# Mutating a nanobody against a DUF5640 domain-containing protein

The target is a DUF5640 domain-containing protein from Idiomarinaceae.

Target sequence: MKSYNYLLMAAVSLFGLSACSDGPGELEGKWQIDNAIFKSTVIYRDGEEETMGIISPVSYRHEGNDVYVTYESGLMEGHTIRYTQVNTDEFQFEGGTLKRIE

Starting nanobody, numbered sequentially rather than by an antibody scheme: EVQLLESGGGEVQPGGSLRLSCAASGFTISTSIMSWYRQAPGKQREWVSVIGVKGRTEYAESVKGRFTISRDNAKNTLYLQMSSLRAEDTAVYYCAKNSGPHVRGGLFYWGQGTLVTVKP

A model of the two together, with the target as the first chain:
Amino acid sequence: MKSYNYLLMAAVSLFGLSACSDGPGELEGKWQIDNAIFKSTVIYRDGEEETMGIISPVSYRHEGNDVYVTYESGLMEGHTIRYTQVNTDEFQFEGGTLKRIE
Amino acid sequence: EVQLLESGGGEVQPGGSLRLSCAASGFTISTSIMSWYRQAPGKQREWVSVIGVKGRTEYAESVKGRFTISRDNAKNTLYLQMSSLRAEDTAVYYCAKNSGPHVRGGLFYWGQGTLVTVKP
Repeated sequence: MKSYNYLLMAAVSLFGLSACSDGPGELEGKWQIDNAIFKSTVIYRDGEEETMGIISPVSYRHEGNDVYVTYESGLMEGHTIRYTQVNTDEFQFEGGTLKRIE
Repeated sequence: EVQLLESGGGEVQPGGSLRLSCAASGFTISTSIMSWYRQAPGKQREWVSVIGVKGRTEYAESVKGRFTISRDNAKNTLYLQMSSLRAEDTAVYYCAKNSGPHVRGGLFYWGQGTLVTVKP
């Protein structure tokens, strides 16, 4: 079994504010999703993701070069994506790459 | 390694039924967003149905009331029960695991597909 301590634990907030107060950090902005089948874009903002004209509430958790995005409602609720930063303009995730547009 | 193996396709008469199966390996379907897509000859691949991590389901309008997506977590298998089949349902049906940020616009692992032919 791999260690999931950082992946499975809810982030423990040391602040007196909400545990969901983390912003997107370096993930903020507009990104092209690279894959072989579909070209699409995703936008990450404070507390939300927009893709294909749909805005979804999300939360962010940062661990080193990783940003975990968890969907907070709808069909996607509970889905979590681990984005690993390669450089300022590129994140990698399972099966794909985000390349910065804006 | 993620693998998806579809089966259950075949030829049917209009109004008939088929059940498609998708055996998954390399991951757990109960914690994944799973979808069915289809592609008719000369057409773009189109979304058919999805089941979310929490078990919520959605269907393309063209198949609502006729198709049912489900999963068997013990067998790690996704299903599509198709009924009241029509000629326009003729297509190769693909099972997909969504690994990306949008259920219909993200990245997928795909199976090889299984052909469903509804005879005129």

All structures and effects on binding described here are computed predictions, not laboratory measurements.

## G100E

The starting nanobody is the first working design. Its Gly100, in CDR3, makes a backbone hydrogen bond to target His79, and this mutant replaces it with glutamate.

The mutation is strongly disfavored by the calculation, so glycine stays. No reliable bound arrangement emerges, leaving no new contacts to inspect. The loop may lack room for a charged side chain, or may need a backbone conformation that only glycine adopts easily.

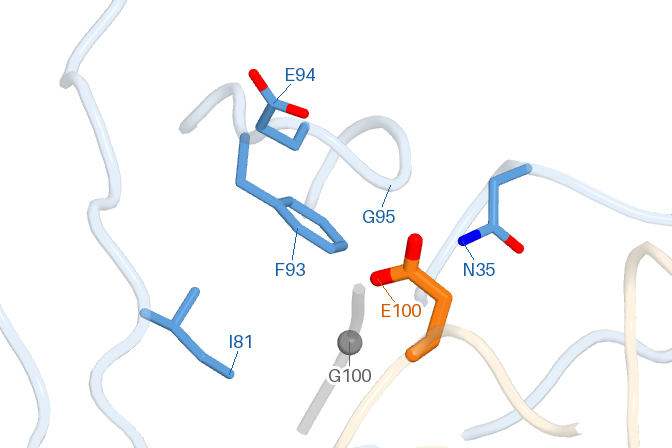
G100E near target Ile81, Phe93 and Glu94, with the old side chain in gray, the new one in orange and target residues in blue. Here and below, any dashes link polar atoms that lie close in one sampled model; the text counts only contacts that most of the models share.

## V103W/G105L

Two CDR3 residues grow together. Val103 rests against target Leu75, while the backbone of Gly105 hydrogen-bonds to target Ser40.

The pair is favored by the calculation and becomes the working design. Trp103 reaches both Leu75 and Met76 of the target, and Leu105 trades the hydrogen bond for contact with target Phe38 and Met52. Binder Arg56 also meets target Gly74. Covering more nonpolar surface probably helps, though neither mutation can be credited separately.

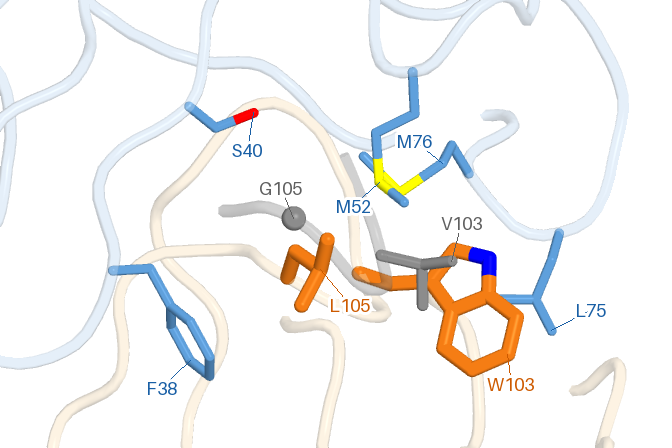
V103W/G105L with target Phe38, Ser40, Met52, Leu75 and Met76.

## E58A/L105I

Glu58 in CDR2, which lies against target Leu75, becomes alanine. Binder Leu105, which touches target Phe38 and Met52, becomes isoleucine.

The calculation favors this mutant, and both mutations are carried forward. Ile105 keeps the same partners, whereas Ala58 only grazes Leu75. Removing a charge from beside a hydrophobic residue could be worth the lost contact, but this comparison does not separate the two changes.

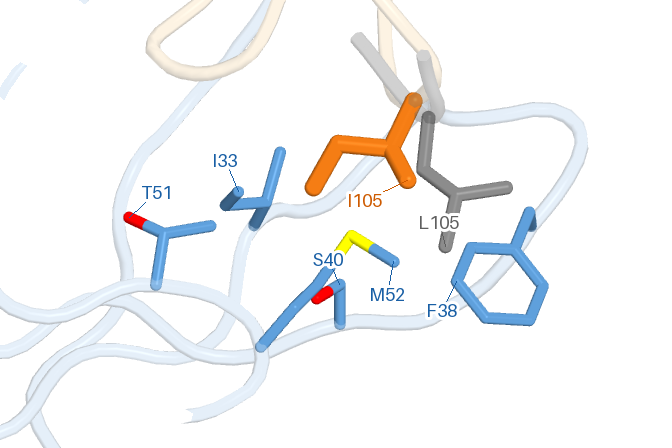
L105I beside target Phe38, Thr51 and Met52.

## S99L

Ser99 in CDR3 touches target Glu94 and hydrogen-bonds to its backbone. Here it is exchanged for leucine.

Favored by the calculation, S99L joins the working design. Leu99 gives up the hydrogen bond and lies across target Glu94 and Gly95, suggesting that nonpolar coverage of this loop is worth more. Elsewhere, binder His102 gains contact with target Met76, while binder Pro101, Trp103 and Tyr109 lose target Ile81, Met76 and Glu94, respectively.

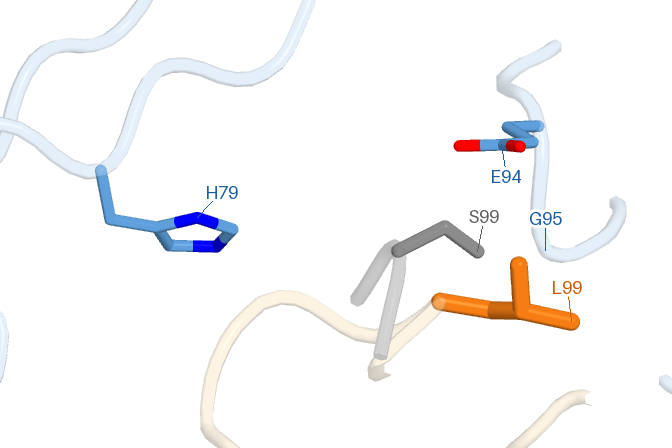
S99L with target His79, Glu94 and Gly95.

## G52L

Leucine takes the place of Gly52, a CDR2 residue in only marginal contact with target Leu75.

The calculation disfavors the mutant by a wide margin, and it is set aside. The nanobody can no longer be placed on the target with confidence. A plausible inference is that leucine crowds the interface or distorts CDR2: a glycine with little contact does not necessarily mark an empty pocket.

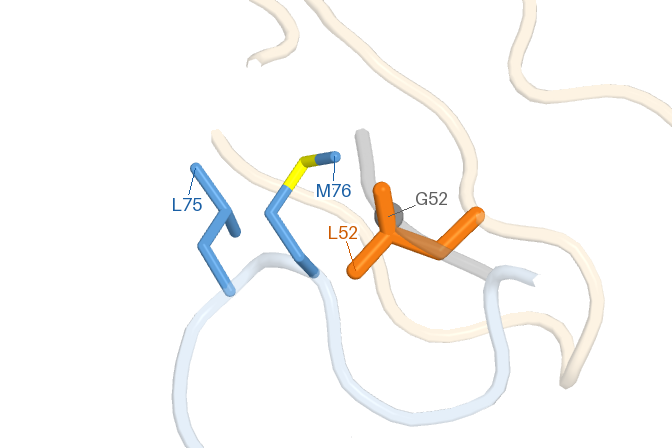
G52L near target Leu75 and Met76.

## I33V

The binder's Ile33, in CDR1, sits against target Met76 and His79. Valine shortens it by one carbon.

The calculation has no clear preference, so Ile33 remains. Val33 touches the same residues, and its similar branched shape probably serves the same purpose. Other contacts shift without apparent net effect; target Met76, for example, meets binder Trp103 in place of His102.

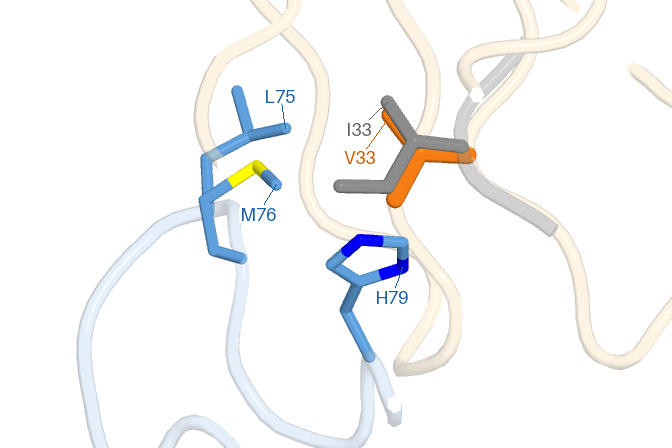
Binder I33V with target Leu75, Met76 and His79.

## V50L

Val50 in CDR2 contacts target Leu75 and is lengthened to leucine.

This mutant is neither favored nor disfavored, and the working design keeps valine. Leu50 still meets Leu75, and binder Ala58 now does too, but binder Trp103 moves from Leu75 to target Met76. The extra carbon seems to redistribute the packing without improving it.

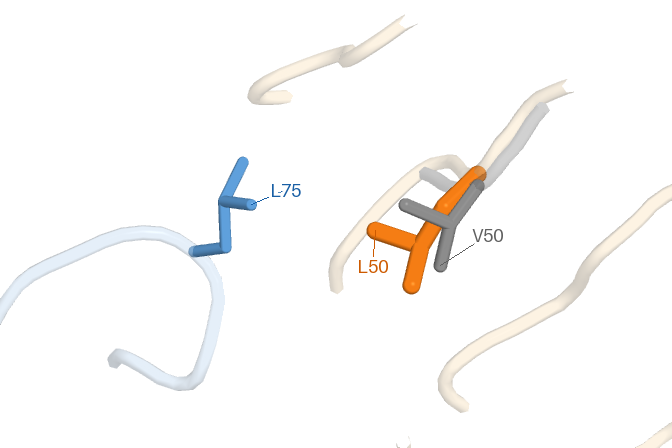
V50L beside target Leu75.

## L99F/G106Y

Two aromatic rings enter CDR3. One replaces Leu99, which covers target Glu94 and Gly95, and the other replaces Gly106, which has no consistent target contact.

The combination is heavily disfavored by the calculation and is dropped. Phe99 keeps both partners and adds target Phe38. Tyr106 touches target Ile33, Phe38 and Ser40, and hydrogen-bonds to the serine. Binder Arg56 and His102 lose their packing against target Gly74 and Met76, respectively. The contacts do not readily explain so large a penalty, although two rings converging on Phe38 might strain the loop.

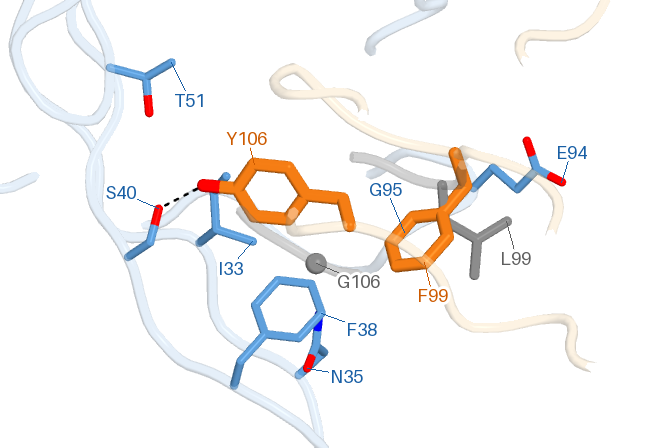
L99F/G106Y among target Ile33, Phe38, Ser40, Glu94 and Gly95.

## G106F

Binder Gly106, with no steady partner on the target, now changes alone, to phenylalanine.

The result is about level with the working design, which retains glycine. Phe106 reaches target Ile37 and Phe38 without a predicted benefit. An aromatic ring is therefore tolerated here, so the previous penalty may stem from Phe99, the tyrosine hydroxyl or the pairing of the two rings.

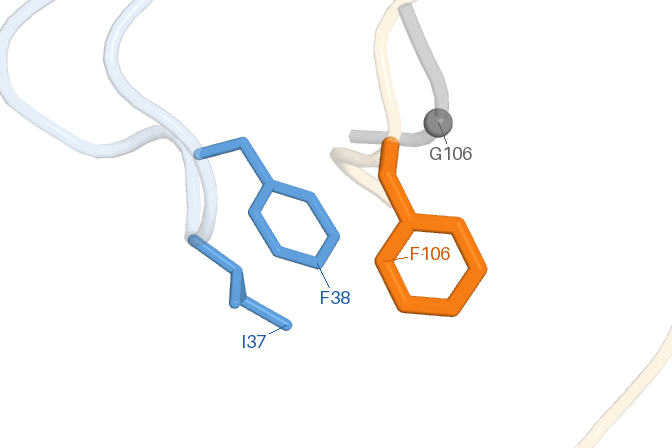
G106F beside target Ile37 and Phe38.

## R56T

Arg56 in CDR2 lies against target Gly74 and Leu75, hydrogen-bonds to the Gly74 backbone and forms a salt bridge with target Glu77. Threonine replaces it.

The calculation is essentially indifferent, and arginine stays. Thr56 preserves only the Leu75 contact. The polar interactions apparently contribute little overall, perhaps because water competes well for these groups.

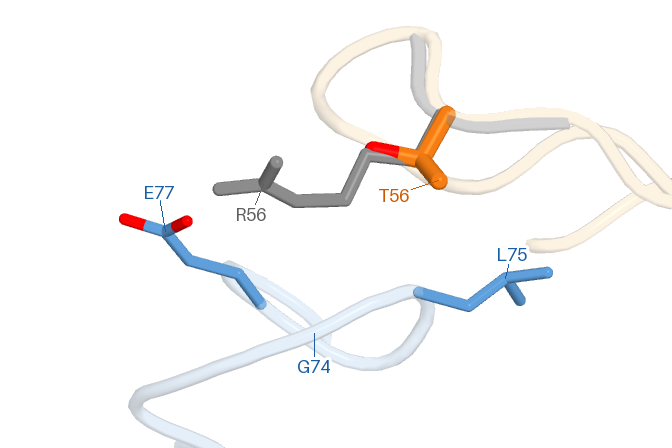
R56T with target Gly74, Leu75 and Glu77.

## T57I

The neighboring binder residue, Thr57, only brushes target Leu75. This mutant makes it isoleucine.

Neither version is favored, and the mutation is not kept. Ile57 still hardly reaches Leu75, although binder Trp103 picks up target Met76. Added hydrophobicity probably offers little where a side chain covers so little of the target.

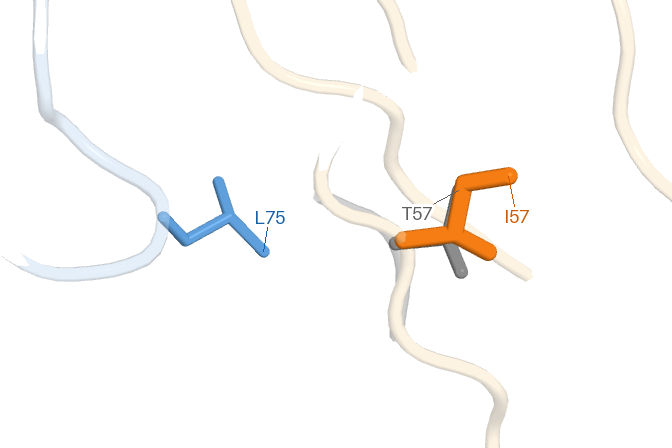
T57I near target Leu75.

## I33V/L99V

Valine replaces both binder Ile33, which touches target Met76 and His79, and binder Leu99, which touches target Glu94 and Gly95.

The calculation disfavors the pair, leaving the working design unchanged. Both valines keep those partners, but among several shifts elsewhere, binder Leu107 loses target Gly95. Because I33V alone is neutral, L99V is the likelier cause. Valine may be too short to cover this target loop well, although a joint effect remains possible.

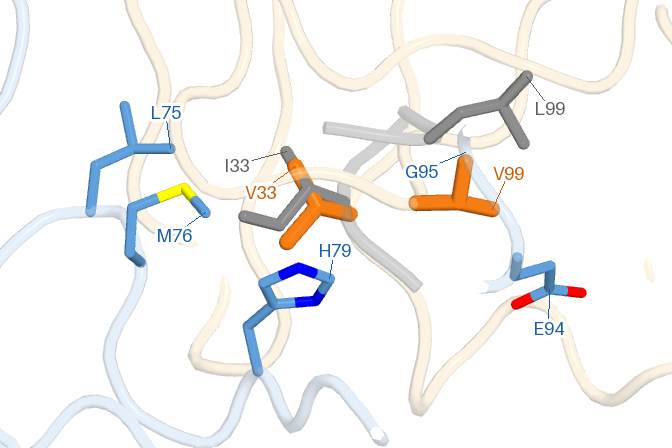
I33V/L99V with target Met76, His79, Glu94 and Gly95.

## R56S/L99N

Binder Arg56, which engages target Gly74, Leu75 and Glu77, becomes serine. Binder Leu99, over target Glu94 and Gly95, becomes asparagine.

This mutant is strongly disfavored by the calculation and is discarded. Ser56 scarcely reaches Leu75, Asn99 touches only Glu94, and binder Leu107 also loses Gly95. The tolerance of R56T suggests that the polar residue at 99 is costly. However, serine gives up packing that threonine retains, so both mutations may contribute.

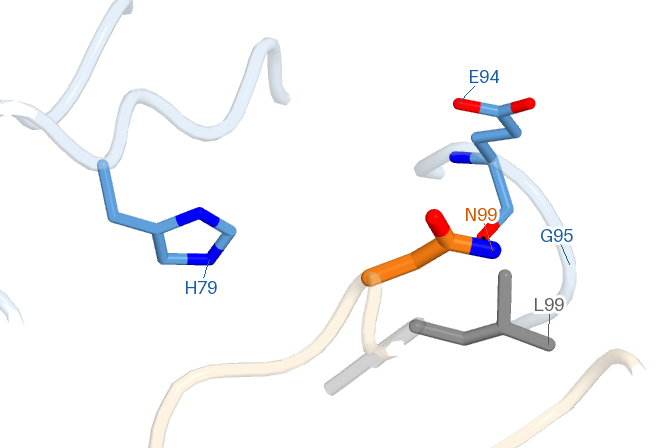
L99N with target His79, Glu94 and Gly95.

## H102Y/W103M

In CDR3, His102 contacts target Thr51 and Met76, and Trp103 contacts target Leu75. They become tyrosine and methionine, respectively.

The calculation sharply disfavors the change, so neither mutation is kept. Tyr102 touches target Thr51 and Ile54, while Met103 meets Met76 instead of Leu75. Binder Arg56 also loses its packing against target Gly74. Removing the broad indole ring from Leu75 may be responsible, but a poor fit of tyrosine cannot be excluded.

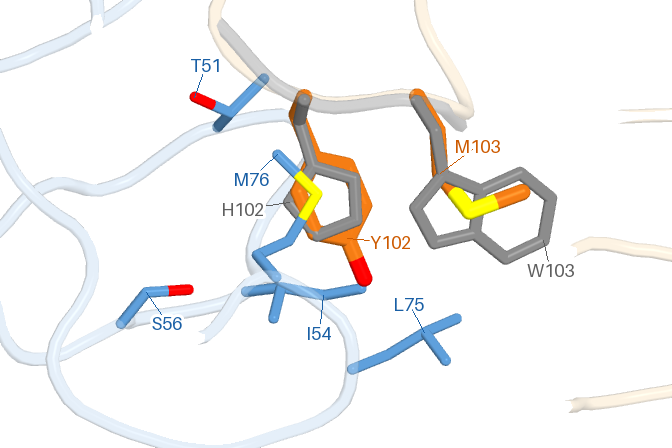
H102Y/W103M among target Thr51, Ile54, Leu75 and Met76.

## I33E

Glutamate is substituted for binder Ile33, which rests on target Met76 and His79.

The mutation is disfavored by the calculation, and isoleucine stays. Glu33 makes only glancing contact with target Leu75, Met76 and His79. Gains elsewhere, including binder Asn98 against His79, do not compensate. Together with the neutral valine mutant, this suggests that the site suits a nonpolar side chain better than a carboxylate, which is costly to remove from water.

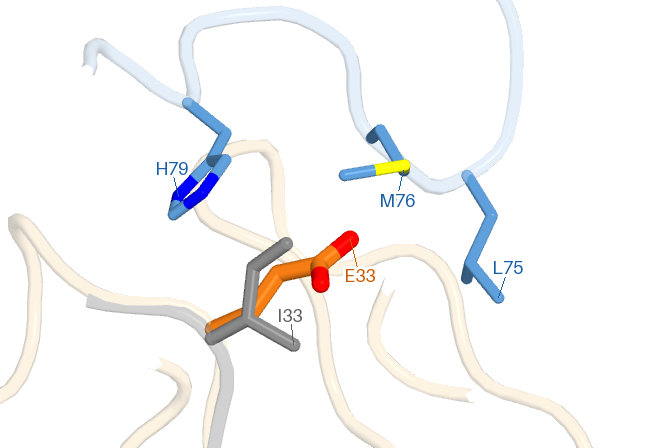
Binder I33E near target Leu75, Met76 and His79.

## L99I

Binder Leu99, lying across target Glu94 and Gly95, is swapped for its isomer isoleucine.

The two come out about even, and the working design keeps leucine. Ile99 holds both contacts and adds a hydrogen bond between its backbone and that of Gly95. The backbone of binder Pro101 also bonds to target His79. These additions bring no clear predicted gain; size and nonpolar character seem to matter more at 99 than the position of the branch.

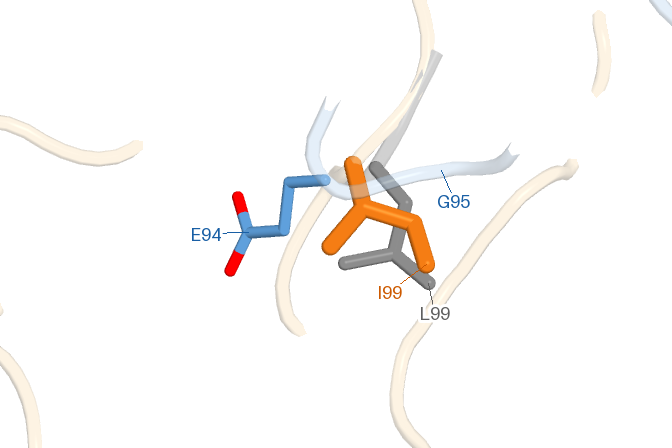
L99I beside target Glu94 and Gly95.

## I105L

In the current working design, Ile105 touches target Thr51 and Met52. This mutation returns it to leucine.

Leucine is favored by the calculation and is carried forward. It keeps both partners and adds target Phe38, possibly because branching farther from the backbone fits this patch better. Binder Pro101 gains a backbone hydrogen bond to target His79, while binder Leu107 loses target Asn35. The result suggests that E58A supplies the benefit in E58A/L105I, though position 99 has changed since that comparison.

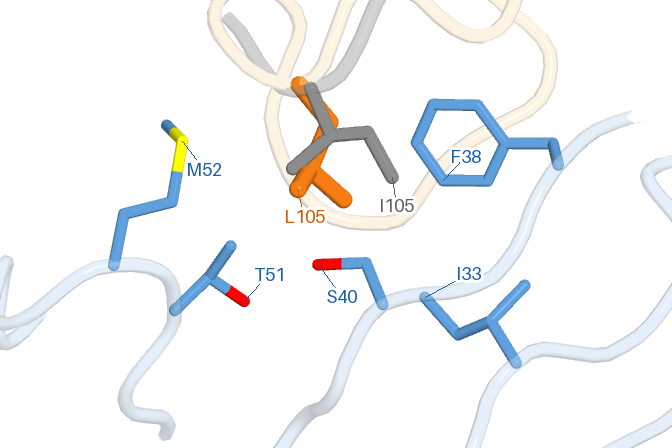
I105L with target Phe38, Thr51 and Met52.

## L107Y

Leu107 in CDR3 nestles against target Phe38, Phe93 and Gly95. It is replaced by tyrosine.

The calculation disfavors this mutant, and leucine is retained. Tyr107 merely skims target Ile37 and Phe38. Binder Leu105 gains target Ser40, but binder Pro101 loses its hydrogen bond to target His79, and binder His102 leaves target Met76. The longer, more rigid side chain probably cannot occupy the space that leucine fills.

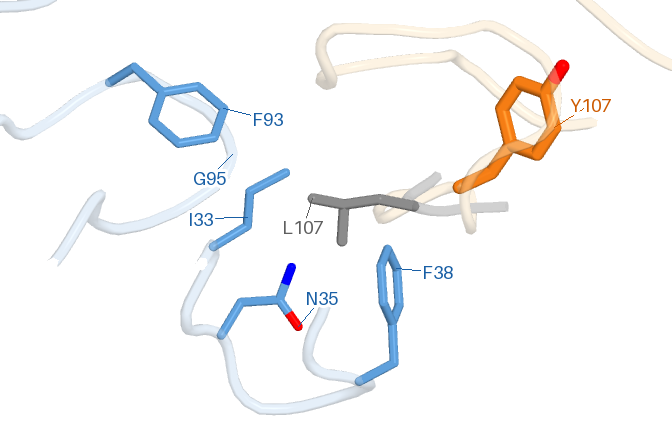
L107Y near target Phe38, Phe93 and Gly95.

## E58A/S99L/V103W/G105L

The best design overall is the working design reached with I105L. It carries E58A/S99L/V103W/G105L and is strongly favored by the calculation over the starting nanobody, with a confidently predicted interface.

Final sequence: EVQLLESGGGEVQPGGSLRLSCAASGFTISTSIMSWYRQAPGKQREWVSVIGVKGRTAYAESVKGRFTISRDNAKNTLYLQMSSLRAEDTAVYYCAKNLGPHWRLGLFYWGQGTLVTVKP

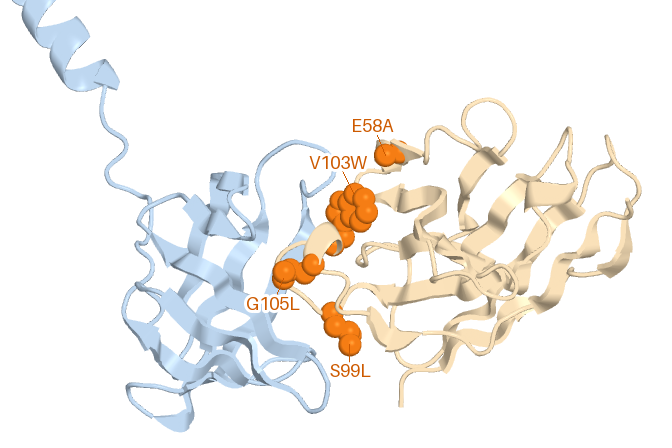
The final complex, with the target in pale blue, the binder in pale orange and side chains that differ from the start as orange spheres.

## What the predictions favor against this target

The predictions favor well-fitted nonpolar side chains in CDR3. Binder position 99 takes leucine or isoleucine over target Glu94 and Gly95. Leucine is preferred at 105, against target Phe38, Thr51 and Met52, and at 107, against target Phe38, Phe93 and Gly95. Tryptophan at 103 covers target Leu75 and histidine at 102 meets target Thr51 and Met76, although the evidence for both comes from paired mutations. Binder Pro101 and the salt bridge from binder Lys97 to target Glu94 also belong to the modelled interface, but no mutant tests them.

CDR1 and CDR2 engage the target from Gly74 to His79. Here the predictions favor isoleucine or valine at binder position 33, valine or leucine at 50, and probably alanine over glutamate at 58. Position 56 accepts arginine or threonine, both of which keep contact with target Leu75.

The binder changes to avoid, according to the predictions, are glutamate in place of Gly100, leucine in place of Gly52, a negative charge at 33 and tyrosine at 107. Shorter, polar or aromatic residues at 99 also look unfavorable, though each appears only in a double mutant. Extra hydrophobic bulk at 50, 57 or 106 brings no predicted advantage.